# A minibinder against a ParB/Sulfiredoxin domain-containing protein

The binder covers a surface of short strands, loops and neighbouring helices on a ParB/Sulfiredoxin domain-containing protein from the Parcubacteria group. This surface mixes nonpolar and charged side chains with exposed backbone.

Target sequence: MRNVKGELKFNSPAQEMHEPDKMVETTRIGGKIYEIDKLRSLAEKLPIRELPLDDVRDAVGEGHVYWIDRNGEPLAPFQIIHDWSVAQHNEDWKDHIDSITRANLDNPIWITKDGFVFDGIHRLTRAVIENKLTIKVKVFEEFPEAALQN

Starting design, a helical minibinder of 75 residues: MRMIDLVAPGDFRGLLRRINRRAAGEDQSAAIRVMKEEVDRLAREYQAMLGLSDAQFKELRRELYHAAFDRLFHN

Predicted complex (target, then binder):
């Protein structure tokens, strides 16, 4: 495979890559895989709404693992929320702590009607830590089949 | 230069495809476990191919964990 690697490594223009070779960012909800660029395009058409935080808080409740720490170990936002005063100093969690700290709550998170979060777990985590009453959202009324990778 | 820069783009793309295929229908924790297994396999292949030290292998593996996670598990 050295020639294939060299070909891709040396001079393949990004626009010349076929769909099987294209690097695509995805997210996983309900066991289905969605392409982030397609979700973003759909989300651009959605109005920003403001919902009570309690409508979406369960997405970062106990047992919801979304992240890995510095060492690649599973990390749930609830581990950080549960004891923020200690968690914010954990060096293995630093990238997530930084993202939570820098999260811009004016930027709406993307959710389904059922409260699944496509994008914005760090923003939601910050809102919960700060005990916000509401959070800005964009709501997909149905799971967006047009954004499925398959 | 990061250790992940040694990985051919095609090998990394194949890694992502295998993770998604194996983790189809699994919950997030199981999908992360699949990711770690596939990354470990690829990193060991590169260790053997390039003669990486254990320290270099661990750094490559860690970088691959994060690169694959950021591409497939973005939230």
């Amino acid at each position: 495979m050295r020639n294939v690697k060299g070909e891709l490594k040396f001079n393949s223009p990004a626009q010349e890559m076929h769909e099987p070779d294209k690097m695509v960012e995805t997210t996983r909800i309900g066991g289905k895989i969605y392409e982030i660029d397609k979700l973003r395009s759909l989300a651009e058409k959605l109005p920003i709404r403001e919902l009570p935080l309690d409508d979406v808080r369960d997405a970062v409740g106990e047992g919801h693992v979304y992240w890995i720490d510095r060492n690649g170990e599973p990390l749930a936002p609830f581990q950080i929320i549960h004891d923020w005063s200690v968690a914010q100093h954990n060096e293995d969690w630093k990238d997530h702590i930084d993202s939570i700290t820098r999260a811009n709550l004016d930027n709406p998170i993307w959710i389904t009607k059922d409260g699944f979060v496509f994008d914005g777990i760090h923003r939601l985590t910050r809102a919960v830590i700060e005990n916000k009453l509401t959070i800005k959202v964009k709501v997909f009324e149905e799971f967006p089949e047009a954004a499925l990778q398959n | 230069m990061r250790m992940i820069d040694l990985v051919a783009p095609g090998d990394f793309r194949g890694l992502l495809r295998r993770i998604n295929r194996r983790a189809a229908g699994e919950d997030q924790s199981a999908a992360i476990r699949v990711m770690k297994e596939e990354v470990d396999r690829l990193a060991r292949e590169y260790q053997a191919m390039l003669g990486l030290s254990d320290a270099q292998f661990k750094e490559l593996r860690r970088e691959l964990y994060h690169a694959a996670f950021d591409r497939l598990f973005h939230n």

Nothing here is measured in an experiment: all structures and effects on binding are computational predictions. Each candidate makes one swap in the working design, the best one so far, and is compared with it.

## 1. Y65R

Owing to Y65R, the complex is predicted to strengthen. Tyr65, in binder helix 3, simply rests against target Gly72. Arginine keeps that contact, hydrogen-bonds to the Gly72 backbone and forms a salt bridge with target Glu73, which plausibly explains the gain.

The pose also shifts. Among other changes, binder Ser29 gains hydrogen bonds to the backbone of target Gly63 and Val65, while binder Ile32 leaves target Ile68. Y65R is carried forward.

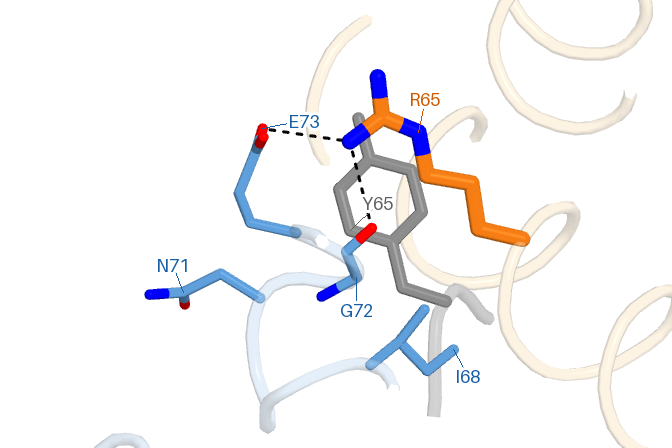
Y65R beside target Ile68, Asn71, Gly72 and Glu73, with the old side chain gray, the new one orange and target residues blue. Only one of the repeated predictions is pictured each time, with dashes for its possible hydrogen bonds; only those that persist from model to model count as bonds in the text.

## 2. I32M

Mutant I32M shows diminished target binding in the prediction. Ile32, in binder helix 2, nestles against target Val65, Tyr66 and Pro74. Methionine keeps Val65 and Pro74 but loses Tyr66, suggesting that a flexible chain fits this nonpolar patch less well than a compact, branched one. Ile32 stays.

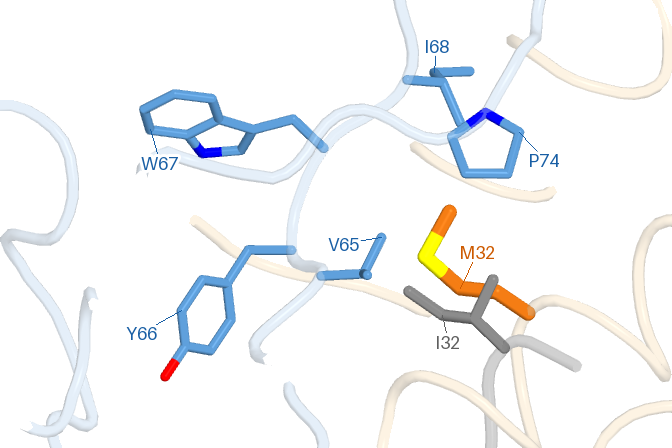
I32M with target Val65, Tyr66, Trp67, Ile68 and Pro74.

## 3. F69I

The F69I variant's predicted affinity probably sinks below that of the working design. Phe69, in binder helix 3, lies across target Tyr66, Trp67 and Ile68, whereas isoleucine reaches only Ile68. The binder shifts, gaining hydrogen bonds elsewhere but losing those from its Ser29. The broad ring appears necessary to reach the target's aromatic residues, and Phe69 is kept.

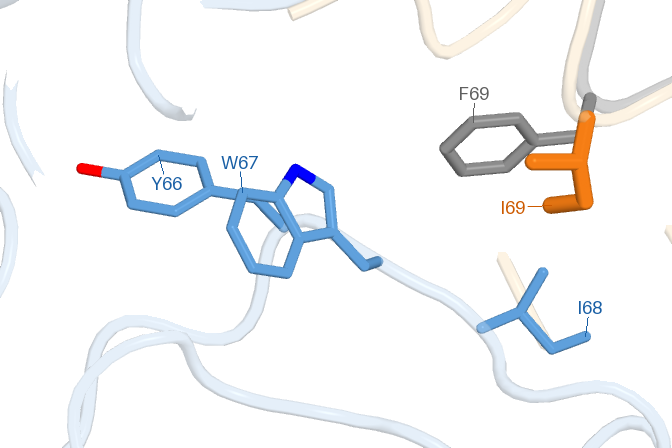
F69I with target Tyr66, Trp67 and Ile68.

## 4. I32H

In the I32H variant, the modelled bond with the target is far weaker than in the working design. Binder Ile32 sits against target Val65, Tyr66 and Pro74, but the histidine variant cannot be placed reliably, so its contacts are unknown. A polar ring presumably suits this greasy patch even less than methionine does. The swap is dropped.

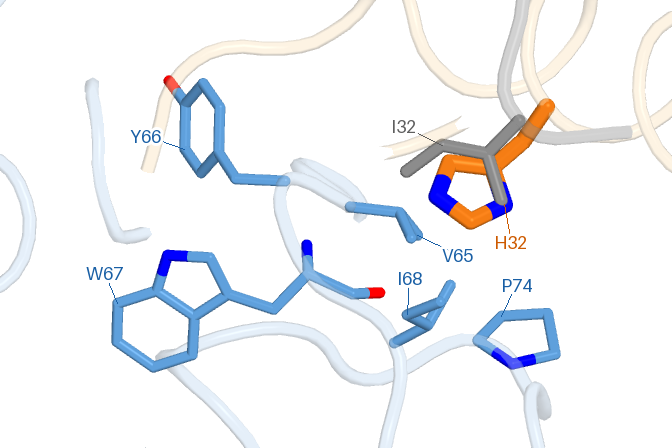
I32H with target Val65, Tyr66, Trp67, Ile68 and Pro74.

## 5. M1H

The prediction flags M1H for a possible affinity gain. Neither methionine nor histidine makes a lasting target contact from this position in the binder's N-terminal loop, so the contacts do not explain the result. M1H joins Y65R in the working design.

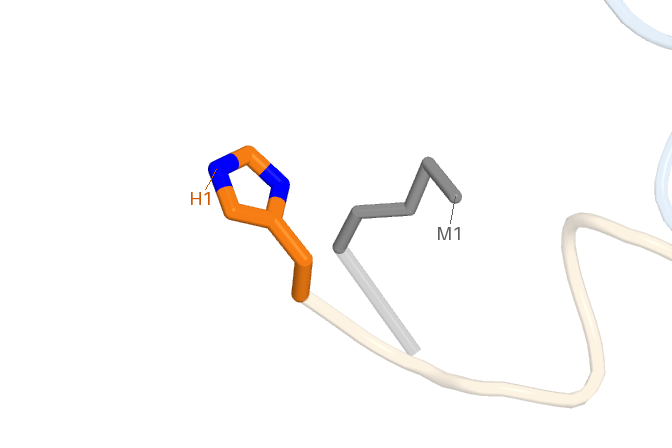
M1H, with the old binder laid onto the new pose and no target residue near enough to draw.

## 6. A24E

With A24E, the complex is expected to hold together about as before. Ala24, in the loop after binder helix 1, has no stable contact with the target, and glutamate only grazes target Gly31. The new charge seems to find neither a partner nor an obstacle. The working design keeps Ala24.

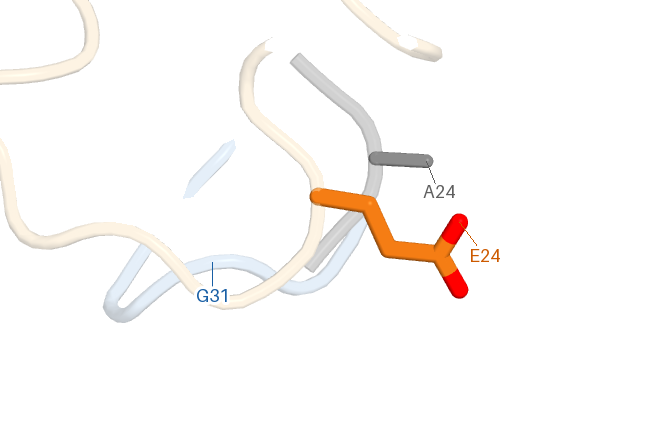
A24E beside target Gly31.

## 7. A67V

Mutant A67V has greatly diminished predicted binding. Ala67, in binder helix 3, just brushes target Met17, and valine presses against it more fully. Added contact is therefore no guarantee of improvement. Valine's branch next to the backbone may crowd this spot or suit the helix poorly, though the contacts alone do not explain the loss. Ala67 stays.

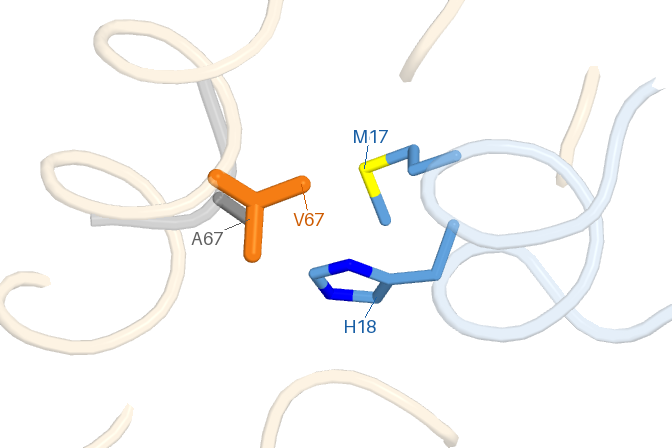
A67V with target Met17 and His18.

## 8. H74I

The H74I variant's computed affinity probably falls below the working design's. His74, in the binder's C-terminal loop, touches target Thr27 and Ile36, hydrogen-bonds to Asp119 and pairs backbone to backbone with Thr26. Isoleucine retains only the Thr27 contact. Its side chain cannot hydrogen-bond, and losing that anchor may loosen the backbone pairing too. His74 is retained.

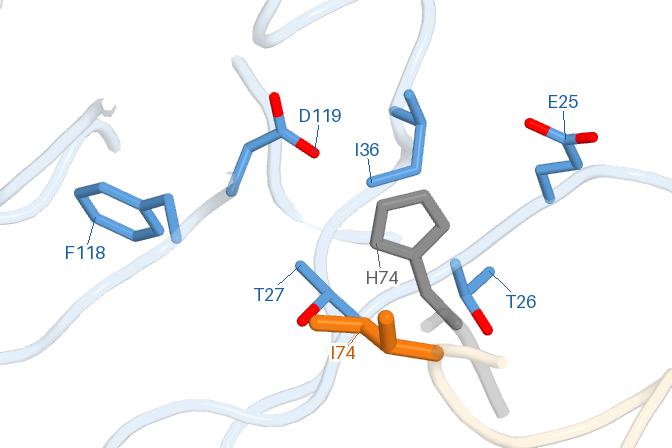
H74I with target Glu25, Thr26, Thr27, Ile36, Phe118 and Asp119.

## 9. P9L

In the P9L variant, the predicted bond with the target is weaker than in the working design. Pro9, in binder helix 1, leans on target Asn11, while the larger leucine only skims Asn11 and Glu16. Proline's compact, rigid ring may fit better beside these polar residues or help shape the start of the helix. Pro9 remains.

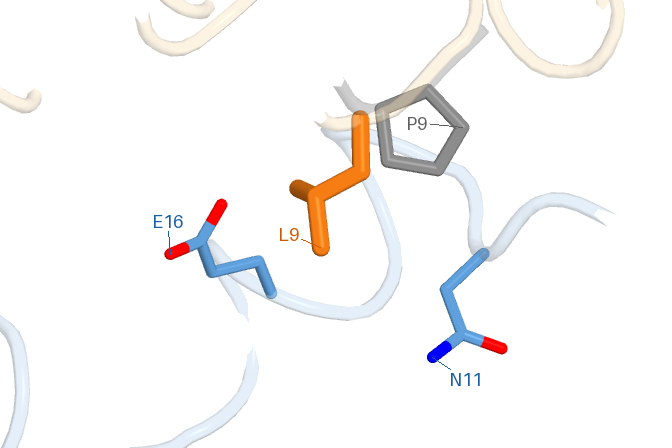
P9L with target Asn11 and Glu16.

## 10. A23P

A23P is flagged for a possible loss of computed affinity. At the end of binder helix 1, the backbone of Ala23 hydrogen-bonds to target Arg28. Proline loses this bond, perhaps because its ring alters the local backbone shape. The pose shifts, bringing binder Ile4 against target His18 and binder Pro9 against target Met17, apparently without making up the difference. Ala23 stays.

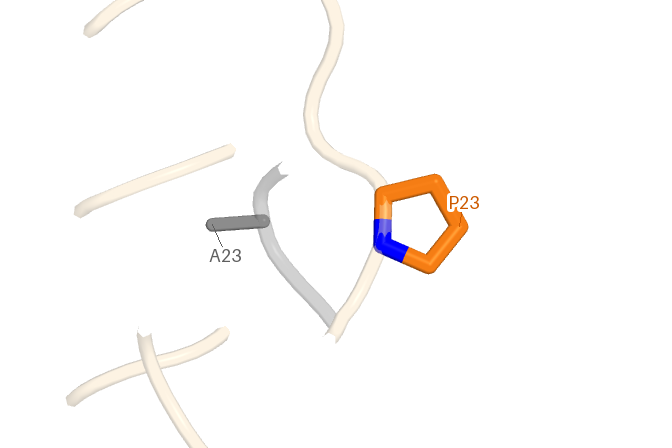
A23P, with the old binder laid onto the new pose and no target residue within drawing range.

## 11. R65Y

Owing to R65Y, the modelled complex weakens sharply. Restoring the starting tyrosine keeps the contact with target Gly72 but removes the hydrogen bond to its backbone and the salt bridge with Glu73. As the pose moves, binder Ser29 loses its bond to target Val65, and binder Ile32 leaves target Val65 and Tyr66. Together with candidate 1, this suggests that Arg65 also helps seat helix 2. Arg65 is kept.

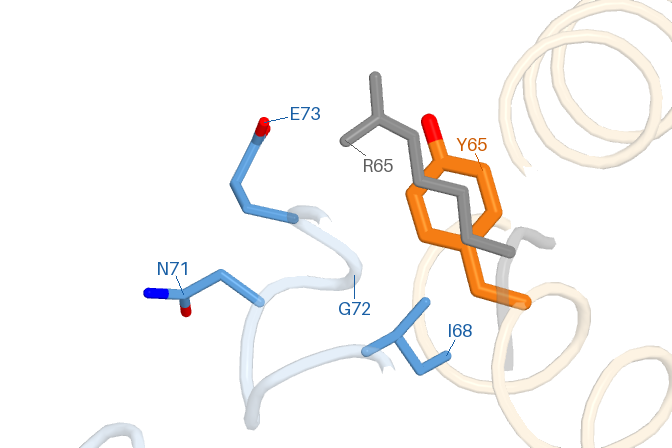
R65Y with target Ile68, Asn71, Gly72 and Glu73.

## 12. S29D

For mutant S29D, predicted target binding is severely diminished. Ser29, in binder helix 2, hydrogen-bonds to the backbone of target Val65, whereas aspartate merely lies against that residue. A hydroxyl can donate a hydrogen bond and a carboxylate cannot, so the swap may leave an unpaired charge facing backbone oxygens. The swap is discarded.

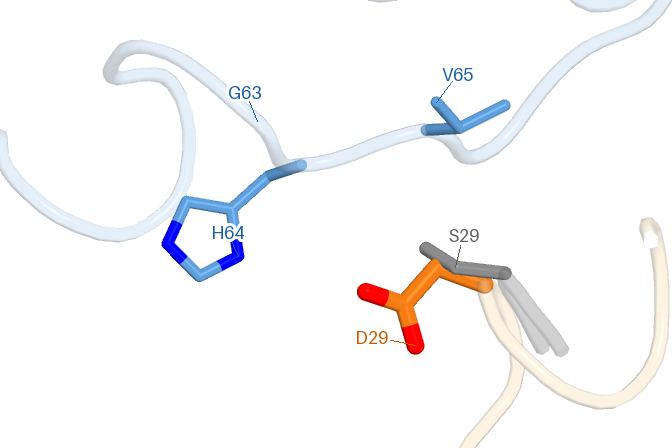
S29D with target Gly63, His64 and Val65.

## 13. R2E

The R2E variant's predicted affinity probably stays level with the working design's. Neither residue holds on to the target from the binder's N-terminal loop, which may be why reversing the charge matters little. The pose shifts and binder His74 gains a hydrogen bond to target Glu25, with no clear benefit. Arg2 remains.

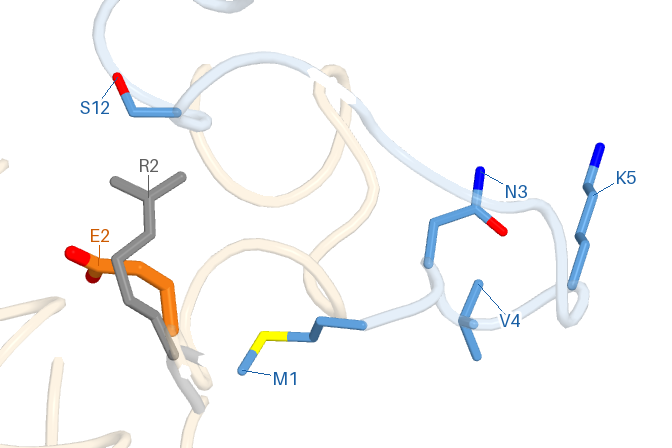
R2E with target Met1, Asn3, Val4, Lys5 and Ser12.

## 14. A23L

In the A23L variant, the bond with the target is computed to be much weaker than in the working design. Leucine rests against target Arg28, but the backbone hydrogen bond between binder Ala23 and that residue disappears. Proline loses the same bond, so small alanine probably permits a backbone approach that neither replacement allows. Ala23 is retained.

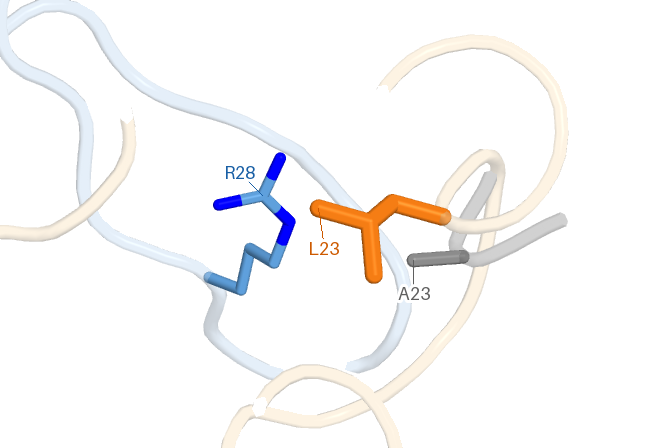
A23L beside target Arg28.

## 15. L72Y

The prediction flags L72Y for a possible large affinity loss. Leu72, at the end of binder helix 3, hydrogen-bonds through its backbone to target Thr26. Tyrosine loses this bond and makes only glancing contact with target Ile33, while binder His74 trades its bond to target Asp119 for a backbone bond to Thr27. The bulkier ring may displace the binder's tail. Leu72 stays.

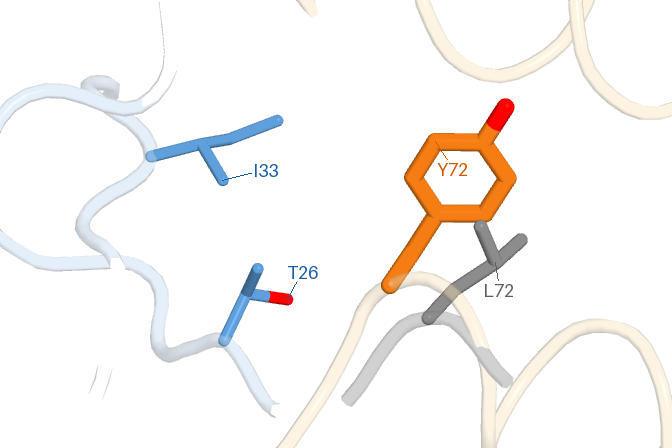
L72Y with target Thr26 and Ile33.

## 16. R33Y

Owing to R33Y, the predicted complex strengthens. Arg33, in binder helix 2, has no persistent target contact, whereas tyrosine settles against target Pro74. Aromatic rings pair well with proline, and this one plausibly extends the nonpolar contact made by binder Ile32.

Elsewhere, binder His74 gains a hydrogen bond to target Glu25, and binder Arg65 loses its bond to the backbone of target Gly72. R33Y is carried forward with M1H/Y65R.

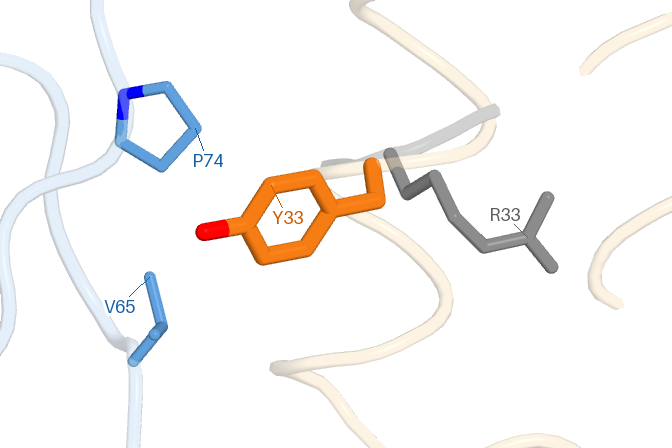
R33Y with target Val65 and Pro74.

## 17. I4T

Mutant I4T roughly preserves target binding in the model. Ile4, in the binder's N-terminal loop, is at the edge of contact with target Ala14. Threonine lies against target Met17 instead, and binder Asn20 gains a hydrogen bond to target Arg28. These changes seem to add little overall, and the working design keeps Ile4.

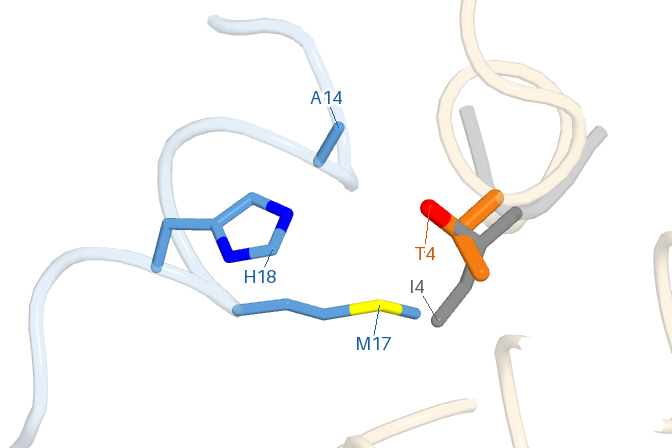
I4T with target Ala14, Met17 and His18.

## 18. R62E

The R62E variant's predicted affinity probably sinks far below the working design's. Arg62, in binder helix 3, lies along target Asn71, while glutamate scarcely reaches Arg70, Asn71 and Gly72. The pose shifts: binder Asn20 gains contacts, but binder Gln28 and Ser29 lose their bonds to the backbone of target Tyr66 and Gly63, respectively. A negative charge may be unwelcome near target Asp69 and Glu73. Arg62 is kept.

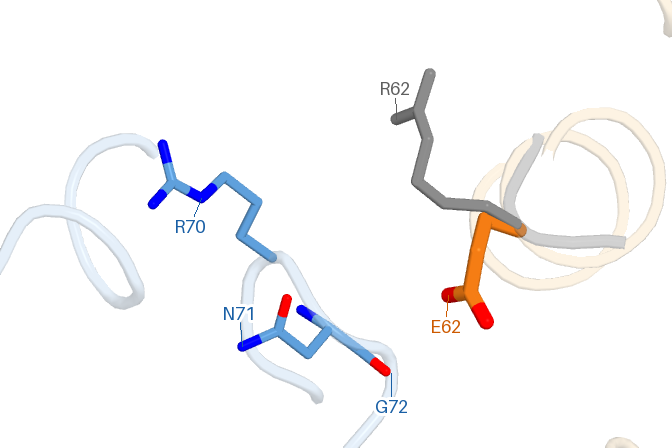
R62E with target Arg70, Asn71 and Gly72, the old binder laid onto the new pose.

## 19. F69L

In the F69L variant, the expected bond with the target is far weaker than in the working design. Like isoleucine at this binder position, leucine keeps target Ile68 but loses Tyr66 and Trp67. New hydrogen bonds in the shifted pose do not appear to compensate. Both results suggest that the ring's size and shape matter beyond its being nonpolar. Phe69 stays.

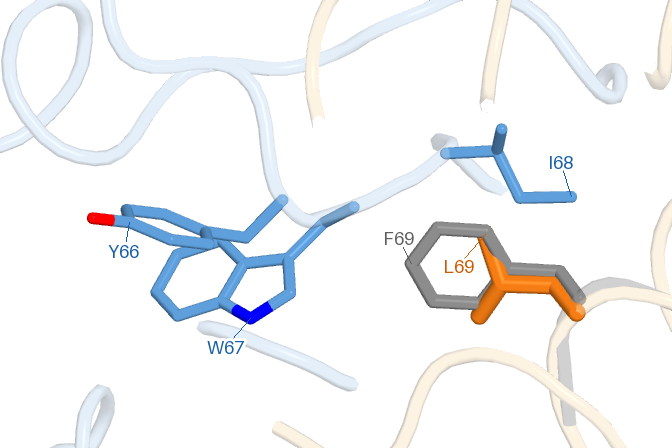
F69L with target Tyr66, Trp67 and Ile68, the old binder laid onto the new pose.

## The final design

The best design overall is candidate 16, which carries M1H/R33Y/Y65R. It is predicted to bind far better than the starting design, and its interface is modelled with confidence.

Final sequence: HRMIDLVAPGDFRGLLRRINRRAAGEDQSAAIYVMKEEVDRLAREYQAMLGLSDAQFKELRRELRHAAFDRLFHN

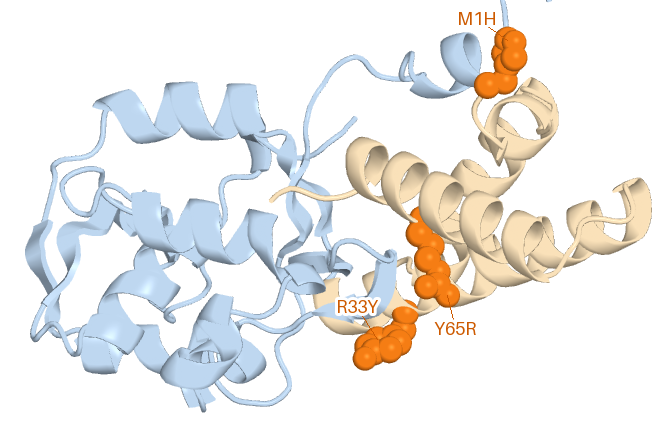
The whole final complex, with the target pale blue, the binder pale orange and the M1H/R33Y/Y65R side chains as orange spheres.

## What this target wants from a binder

The predictions favor nonpolar side chains shaped to the target's Val65 to Ile68 stretch and Pro74. On the binder, that means an aromatic Phe69, a compact, branched Ile32 and a Tyr33 ring against the target proline. Aliphatic replacements at position 69 fare worse, as do methionine and histidine at 32.

Around this core, they favor positive charge facing target Asn71 to Glu73, with binder Arg65 making the salt bridge and Arg62 nearby. A small hydrogen-bond donor, binder Ser29, suits the backbone of target Gly63 and Val65. Tyrosine at 65 and acidic residues at 29 or 62 are best avoided. Binder Gln28, Ala31, Lys36 and His66 also contact the target, but no swap tests them.

At the target's Glu25 to Arg28 stretch, the predictions favor residues that preserve backbone hydrogen bonds: binder Ala23, Leu72 and the polar His74, which also reaches target Asp119. They disfavor proline at binder position 23, isoleucine at 74 and the bulkier residues tried at 9, 23, 67 and 72. The swaps at binder loop positions 2, 4 and 24 make little difference, while histidine at position 1 is favored for reasons the contacts do not reveal.